The target is a protein from Cytophagales that contains a co-chaperone DjlA N-terminal domain. The sequence used may cover just one domain.

Target sequence: MQELTLEERDIYRAIGELAYVIATVDNVLSKSEKVVFTEAVKEDLGRNSWLALDRFEQLENEQIDHNLDATYNRVLFVIRKNKDVLTEDHIEKFISVLEKVAGVSGVSEEELAIINQFQVDVKRIYKQNNS

Starting minibinder, 94 residues: SEEEEEERQEALDKVNDIVSDILRLYEKSPEVLRLSMKIFDVLAKLNIPSLEKFDKVFKKIGEKVKKMTKEELIKVLEKVLEEIEKVAEEEAKQ

Predicted starting complex, target first:
Amino acid sequence: MQELTLEERDIYRAIGELAYVIATVDNVLSKSEKVVFTEAVKEDLGRNSWLALDRFEQLENEQIDHNLDATYNRVLFVIRKNKDVLTEDHIEKFISVLEKVAGVSGVSEEELAIINQFQVDVKRIYKQNNS
Amino acid sequence: SEEEEEERQEALDKVNDIVSDILRLYEKSPEVLRLSMKIFDVLAKLNIPSLEKFDKVFKKIGEKVKKMTKEELIKVLEKVLEEIEKVAEEEAKQ
């Protein structure tokens, strides 16, 4: 199995963090909701999903504060730092998984707004790096 | 203003980059992960002069980090986190 770069690992972990915080913005996930969340992440992120799911488990185990704005800022920082490895395929997968996890516990306008802002911000980072 | 916030974000990114590089050595440690997230979150609250102060602090830590054990790094970062929290609290009162 070919190893991912450190930069690509960071990006997948960051998306796992954002996905988890979006899915849990209103409530903790029930056991059945965790199964749905896990399957959505595996479906969209494929073989690299283990990085995102590992971060999910770390966040639950460590009981780390799940402030959505703080998480968003950290995730965007990670993407900006590692923008040289960012591809259009990553962007498509990341937006898809965020949309799916927002539906796990119910979709809110707040969640949709964050996902839309993410799409704008990450595409801007990508375009500026490849222009 | 929007220009001031862009300048602040750039200053924050510089400090965050240094912190991220320091923490790479122990990225699998749950204790280091917890500490790093707290540091990132409190740094995000700081004004530019404070970010520039901690830029220098973290640069000095970065110069020494390869000579430190994990336990030594955690103790240094816990002390720095306390300093960042004090500065952030003082800024919030202004």
């Amino acid at each position: 199995m070919q190893e991912l770069t450190l930069e690509e690992r960071d990006i997948y972990r960051a998306i796992g963090e954002l996905a988890y915080v979006i899915a849990t913005v209103d409530n903790v996930l029930s056991k059945s909701e965790k199964v749905v969340f896990t399957e959505a992440v595996k479906e969209d992120l494929g073989r690299n999903s283990w990085l995102a799911l590992d971060r999910f488990e770390q966040l639950e185990n460590e009981q780390i504060d799940h402030n959505l704005d703080a998480t968003y800022n950290r995730v965007l920082f990670v993407i900006r730092k590692n923008k040289d490895v960012l591809t259009e395929d990553h962007i498509e997968k990341f937006i898809s998984v965020l949309e799916k996890v927002a539906g796990v516990s119910g979709v809110s306008e707040e969640e949709l707004a964050i996902i839309n802002q993410f799409q704008v911000d990450v595409k801007r980072i990508y375009k500026q790096n490849n222009s | 203003s929007e220009e001031e916030e862009e300048e602040r974000q750039e200053a924050l990114d510089k400090v965050n980059d240094i912190v991220s590089d320091i923490l790479r050595l122990y990225e699998k440690s749950p204790e280091v992960l917890r500490l790093s997230m707290k540091i990132f979150d409190v740094l995000a609250k700081l004004n530019i002069p404070s970010l520039e102060k901690f830029d220098k602090v973290f640069k000095k830590i970065g110069e020494k980090v390869k000579k430190m054990t994990k336990e030594e790094l955690i103790k240094v970062l816990e002390k720095v986190l306390e300093e960042i929290e004090k500065v952030a609290e003082e800024e919030a009162k202004q």

The site was mostly helical and rich in charge. The binder's first helix lay against target F77 and formed salt bridges with D10, R80 and K81. The following loop reached target R13, and the second helix met Q58, L59, E62, I64 and R74.

All structures and outcomes here came from computation, and nothing was measured in an assay. Each design was made from the running best, initially the starting minibinder, and compared with it. Mutations always refer to the binder.

## Design 1: D13Y, E27R, F40W, D41M

Binder D13, E27 and D41 had formed salt bridges with target R80, R13 and R74, respectively, while F40 rested against R74. Replacing all four was predicted to be severely damaging. The binder could not be placed reliably, and no single mutation could be blamed.

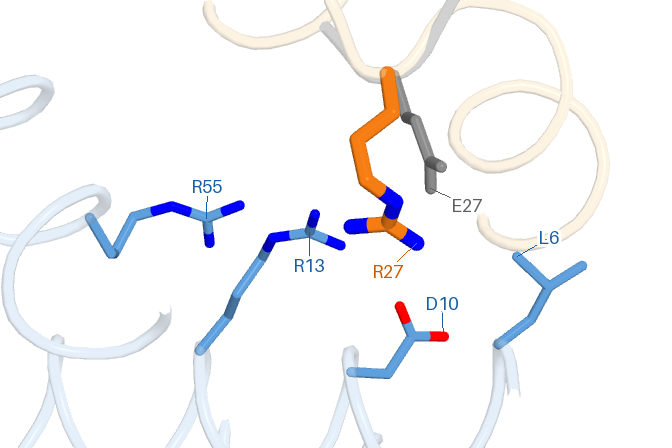
E27R overlaid on the earlier pose, with the old side chain gray, the new one orange, and target L6, D10, R13 and R55 blue. Throughout, dashed lines are the polar contacts of just the one model drawn; only those that persist from model to model count as bonds in the text.

## Design 2: E27A

Alanine alone replaced the loop glutamate that paired with target R13. This design came out far behind in the prediction. It had no dependable binding position, suggesting that the glutamate helped anchor the complex.

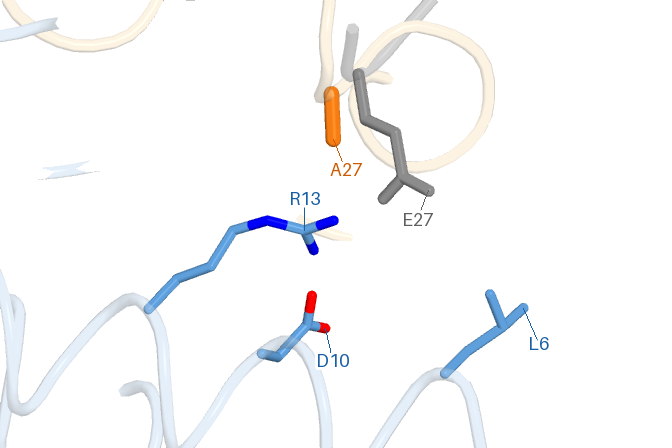
E27A beside target L6, D10 and R13.

## Design 3: E27L

The same partner of target R13 became leucine, which is closer to glutamate in size. The mutation was predicted to weaken binding greatly. Placement was again uncertain, so hydrophobic bulk apparently could not substitute for the carboxylate.

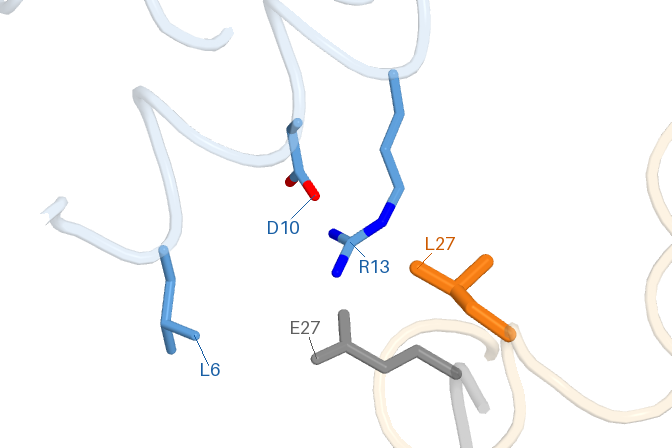
E27L beside target L6, D10 and R13.

## Design 4: S20H, L33N, M37R

Binder S20 had touched target F77, L33 had met Q58 and I64, and M37 had lain among L59, I64 and R74. The combination came out ahead in the prediction and became the running best.

H20 reached target K81 as well as F77, while N33 only grazed R55 and Q58. R37 formed a salt bridge with target E62, despite lying near the like charges of R55 and R74. The added packing and charge pairing may have outweighed that repulsion, although no mutation was tested separately.

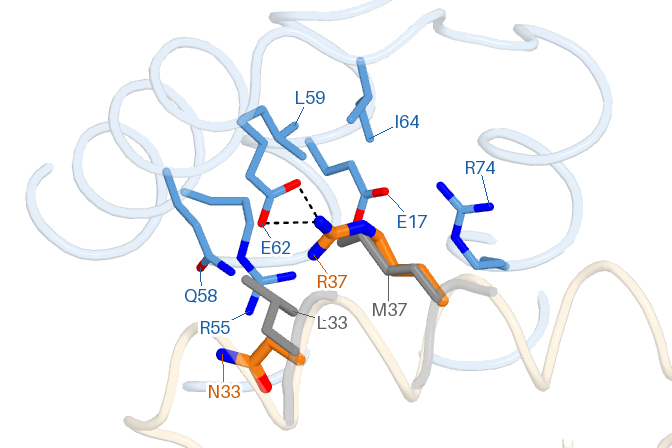
M37R and L33N among target R55, Q58, L59, E62, I64 and R74.

## Design 5: R8T

R8, in the binder's first helix, had made no lasting contact with the target. Threonine there was predicted to destabilize the complex substantially. It made no steady contact either, but the interface changed elsewhere: binder K28 paired with target D54, for example, and R24 lost a hydrogen bond to target N82. The contacts did not clearly explain so large a loss.

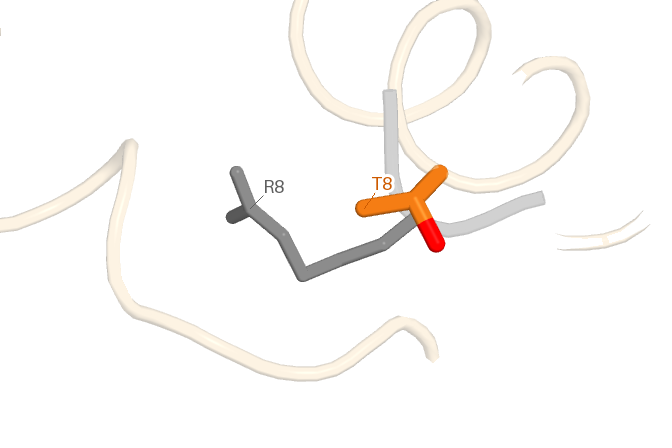
R8T, with no target residue close enough to draw.

## Design 6: F40M

In the second helix, F40 had leaned against target R74 and F77. Methionine was predicted to be advantageous and was carried forward. It retained the contact with R74, while binder R34 lost its salt bridge to target E62. Since no contact was gained, the flexible chain may simply have fitted better than a rigid ring.

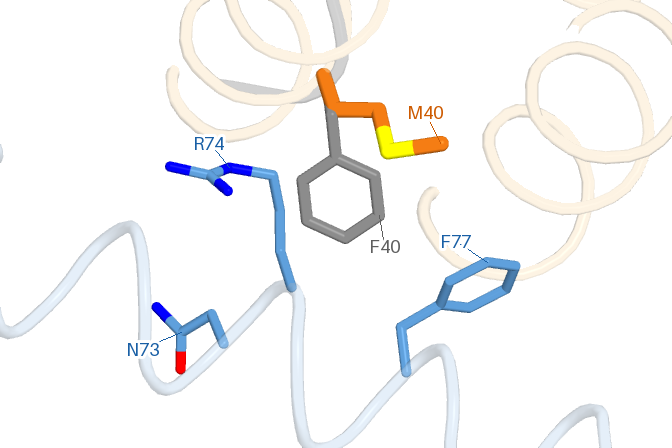
F40M near target N73, R74 and F77.

## Design 7: E27Q, R34K, R37E

Binder E27 had paired with target R9 and R13, R34 had touched E62, and R37 had paired with E17 and E62. The prediction put this design far behind, with no reliable docking arrangement. Neutralizing position 27 and placing an acid at 37, opposite target acids, were both plausible causes.

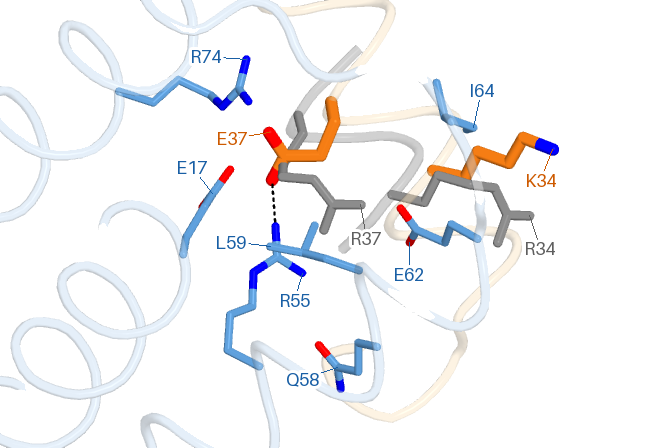
R37E and R34K with target E17, R55, E62 and R74.

## Design 8: N16F, D17E, L23Q, A44Q

Binder N16 had contacted target F77 and D17 had paired with K81, whereas L23 and A44 had no steady partners. Together, the mutations were predicted to strengthen binding, giving a new running best.

F16 and E17 both lay against target F77, and E17 kept the bridge to K81. Q44 rested on target A70 and hydrogen-bonded to its backbone and to N73, while Q23 stayed out of contact. Aromatic packing and the added polar reach could each have contributed.

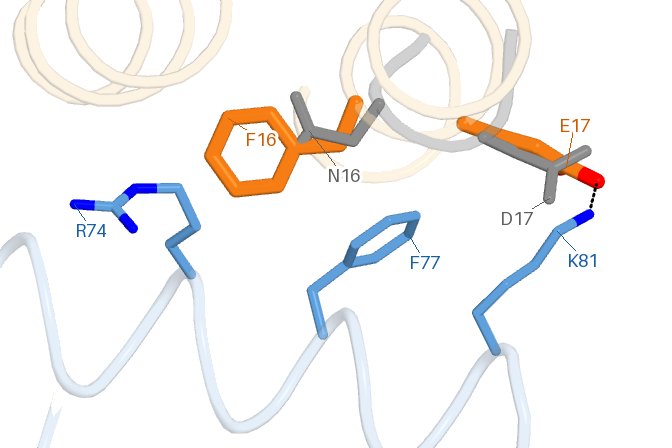
D17E and N16F beside target R74, F77 and K81.

## Design 9: E17D, D21W, M40G

Binder E17 and D21 had shared target K81, with E17 also touching F77, and M40 had covered R74 and F77. These changes were predicted to be highly damaging. D17 kept its salt bridge but left F77, and neither W21 nor G40 held a contact. Reduced packing around F77 probably mattered, and glycine may also have loosened the second helix.

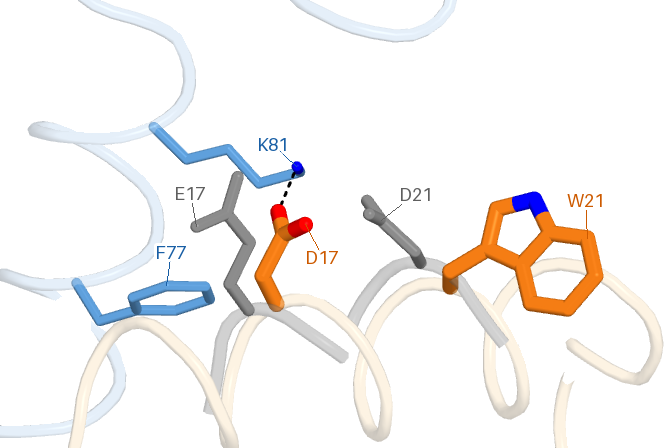
E17D and D21W near target F77 and K81.

## Design 10: R34K

Lysine replaced the arginine lying against target E62. The swap was predicted to be tolerated, with essentially no change, and the running best kept R34. Lysine touched the same partner, suggesting that either long, basic side chain could serve.

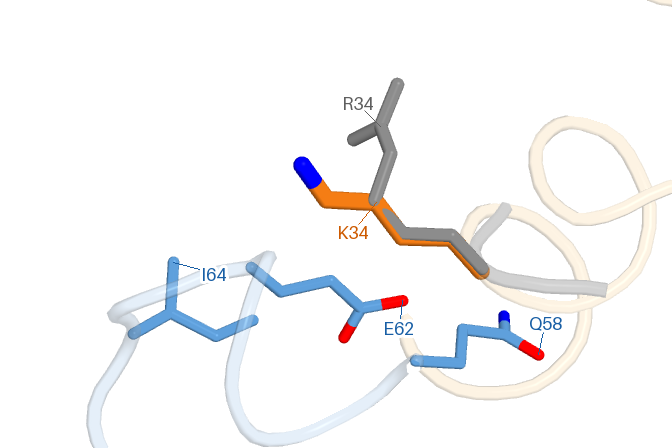
R34K with target Q58, E62 and I64.

## Design 11: K70L

K70 sat in the binder's fourth helix without a steady target partner. The leucine design came out about level in the prediction and was not retained. L70 also made no lasting contact, consistent with a position outside the interface.

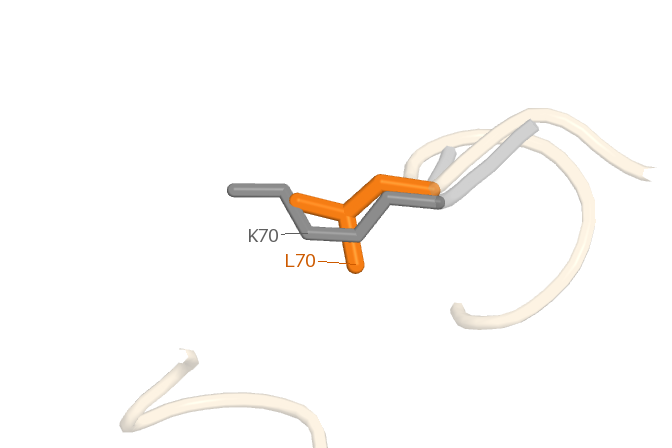
K70L, with no target residue within drawing range.

## Design 12: E17Q, N33L, Q44N

Binder E17 had engaged target F77 and K81, N33 had brushed R55 and Q58, and Q44 had held A70 and N73. The trio was predicted to weaken binding sharply.

Q17 lost the salt bridge, and L33 remained marginal. N44 kept the hydrogen bond to target N73 but lost A70, probably because asparagine is shorter than glutamine. Contacts also disappeared at binder R24, E27 and P30, so the cost may have been spread across the interface.

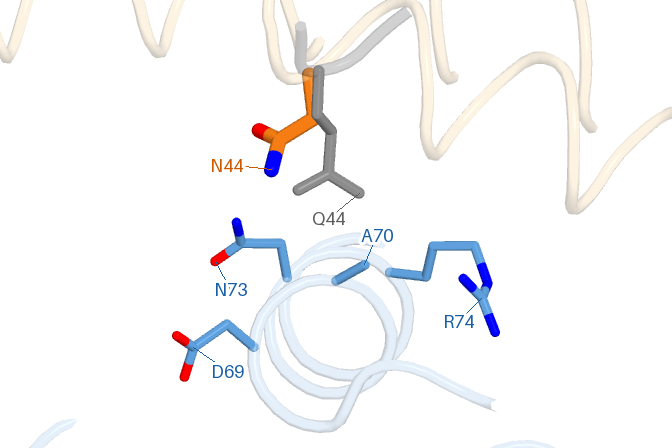
Q44N beside target D69, A70, N73 and R74.

## Design 13: H20S, R37M, M40F, Q44A

Four positions returned to their starting residues. Binder H20 had contacted target D10, F77 and K81; R37 had met E62 and R74; M40 had touched R74 and F77; and Q44 had held A70 and N73. This design fell far behind in the prediction.

The binder shifted, and the polar links from these positions to target D10, E62, A70 and N73 disappeared. New packing from the first helix apparently did not compensate.

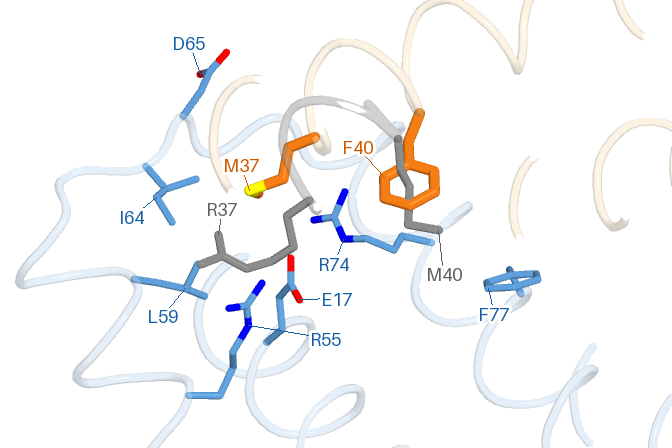
R37M and M40F among target L59, I64, R74 and F77.

## Design 14: D13V, F16V, M40E, Q44D

Binder D13 had paired with target R80, F16 and M40 had flanked F77, and Q44 had reached A70 and N73. Their replacement was predicted to destabilize the complex severely, and no trustworthy arrangement emerged. Valine's poor helix propensity and the cost of burying new acids were possible reasons.

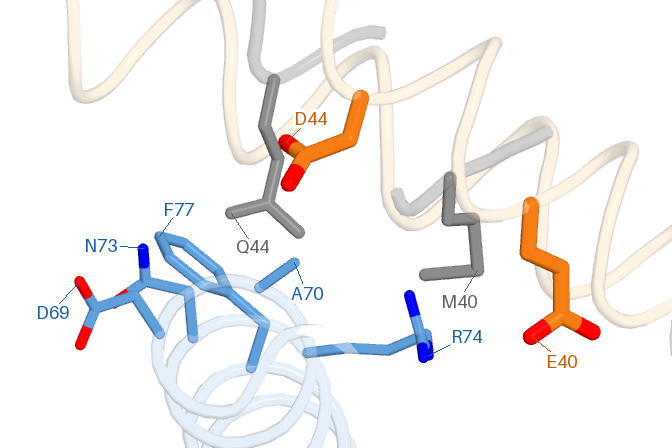
Q44D and M40E with target D69, A70, N73, R74 and F77.

## Design 15: F16E, H20Y, R24T

Binder F16 had touched target F77, and H20 had met D10, F77 and K81. R24 had lain along target L6, paired with D10 and hydrogen-bonded to N82. The mutations were predicted to be very damaging.

Y20 kept histidine's partners and added target V78, but T24 lost all of arginine's, presumably for lack of length and charge. E16 still touched target F77, though an acid probably suited that ring poorly.

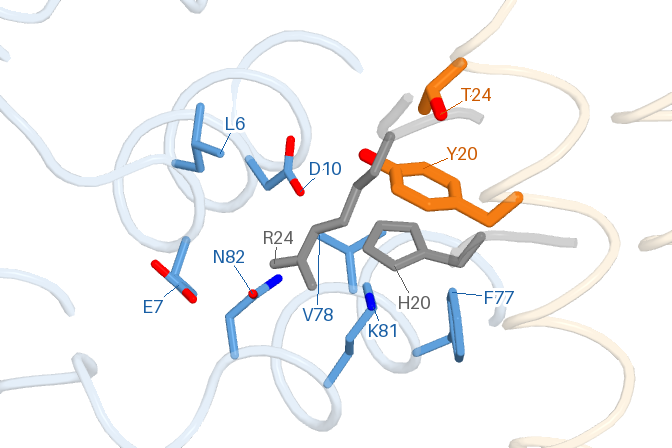
H20Y and R24T among target L6, D10, F77, V78, K81 and N82.

## Design 16: L12Q, D13I, K38L

Of these binder residues, only D13 had a steady partner, through its salt bridge to target R80. The set was predicted to stabilize the complex and became the running best.

I13 just skimmed target F77, L38 lightly touched I64, and Q12 made no lasting contact. The bridge to R80 disappeared, as did that between binder E17 and target K81, so neither seemed essential. The faint new contacts did not readily explain the gain.

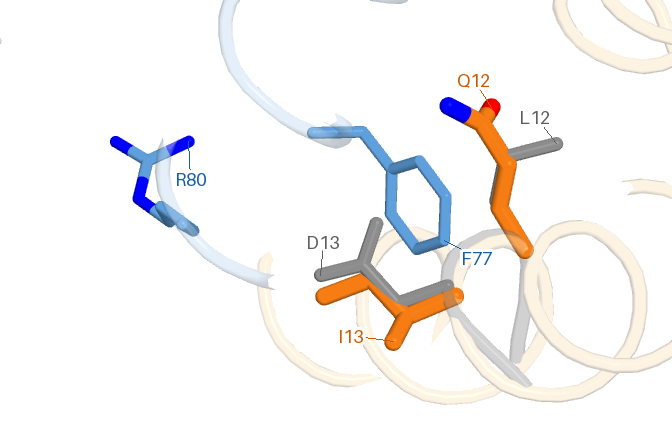
D13I and L12Q near target F77 and R80.

## Design 17: H20Y

Tyrosine alone replaced the histidine that hydrogen-bonded to target D10 and lay against F77 and K81. Predicted binding was about unchanged, and H20 stayed.

Y20 added packing with target D10 and V78 and a hydrogen bond to N82, but binder D21 lost its bridge to K81, perhaps offsetting them. This result pointed to F16E, R24T or both as the likelier problem in design 15.

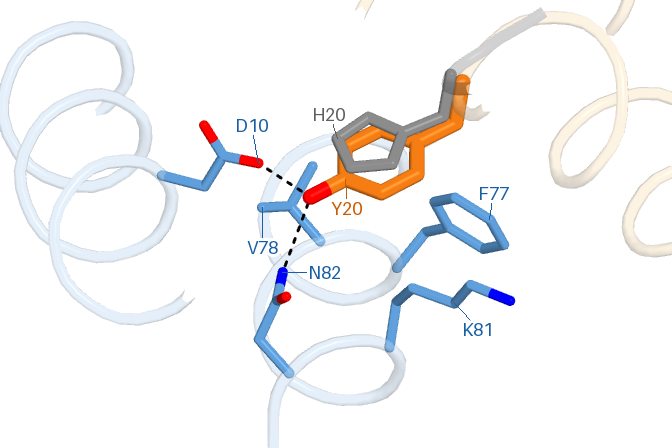
H20Y with target D10, F77, V78, K81 and N82.

## Design 18: Q23I, E27P, M40F

Binder Q23 had no steady partner, E27 had touched target L6 and paired with R9 and R13, and M40 had met R74 and F77. In the prediction, the design came out far behind.

I23 remained out of contact, and F40 missed F77. P27 touched target R13 and made a backbone hydrogen bond to R55, but could form no salt bridges. As with earlier replacements at 27, losing the negative charge was a likely cause.

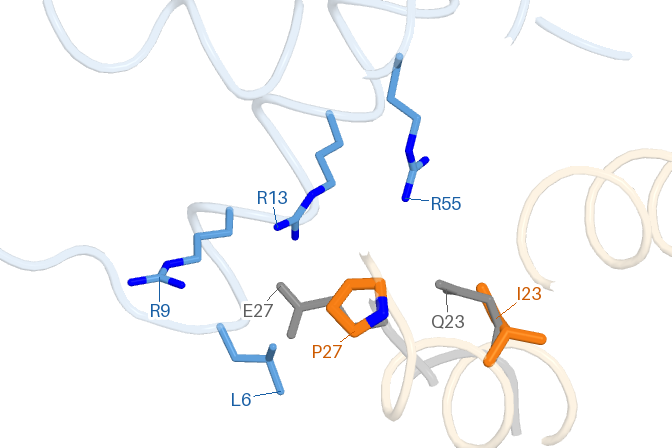
E27P and Q23I beside target L6, R9, R13 and R55.

## The overall best and what the target wants

Design 16 was the overall best and came out far ahead of the start in the prediction, with a confidently modelled interface. It carried L12Q, D13I, N16F, D17E, S20H, L23Q, L33N, M37R, K38L, F40M and A44Q.

Final sequence: SEEEEEERQEAQIKVFEIVHDIQRLYEKSPEVNRLSRLIMDVLQKLNIPSLEKFDKVFKKIGEKVKKMTKEELIKVLEKVLEEIEKVAEEEAKQ

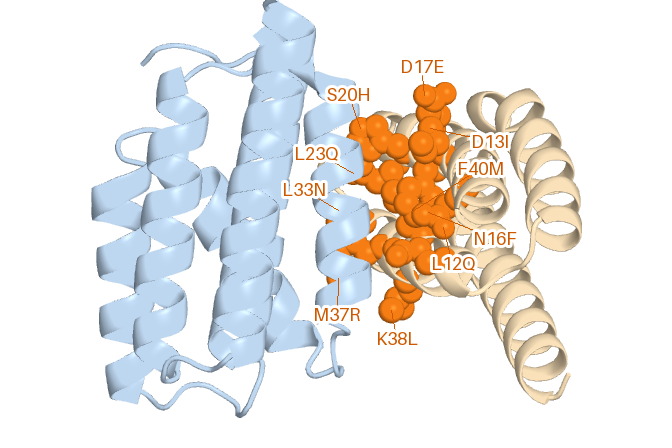
The final complex, with the target pale blue, the binder pale orange, and side chains that differ from the start shown as orange spheres.

The predictions most clearly favored glutamate at binder position 27, facing target R9 and R13, and flexible methionine over phenylalanine at 40, against R74 and F77. Single mutations supported both. They also showed that histidine or tyrosine served at 20, between target D10, F77 and K81, and arginine or lysine at 34, beside E62.

With less certainty, because these mutations came in groups, the predictions favored an aromatic residue at 16 and glutamate at 17 against target F77, arginines at 24 and 37 facing D10 and E62, and a glutamine at 44 long enough to reach both A70 and N73.

They argued against removing the acid at 27, and against combinations that reversed the charge at 37 or shortened the side chains at 24, 40 or 44. They also disfavored threonine in place of binder R8, even though that position had no steady contact with the target.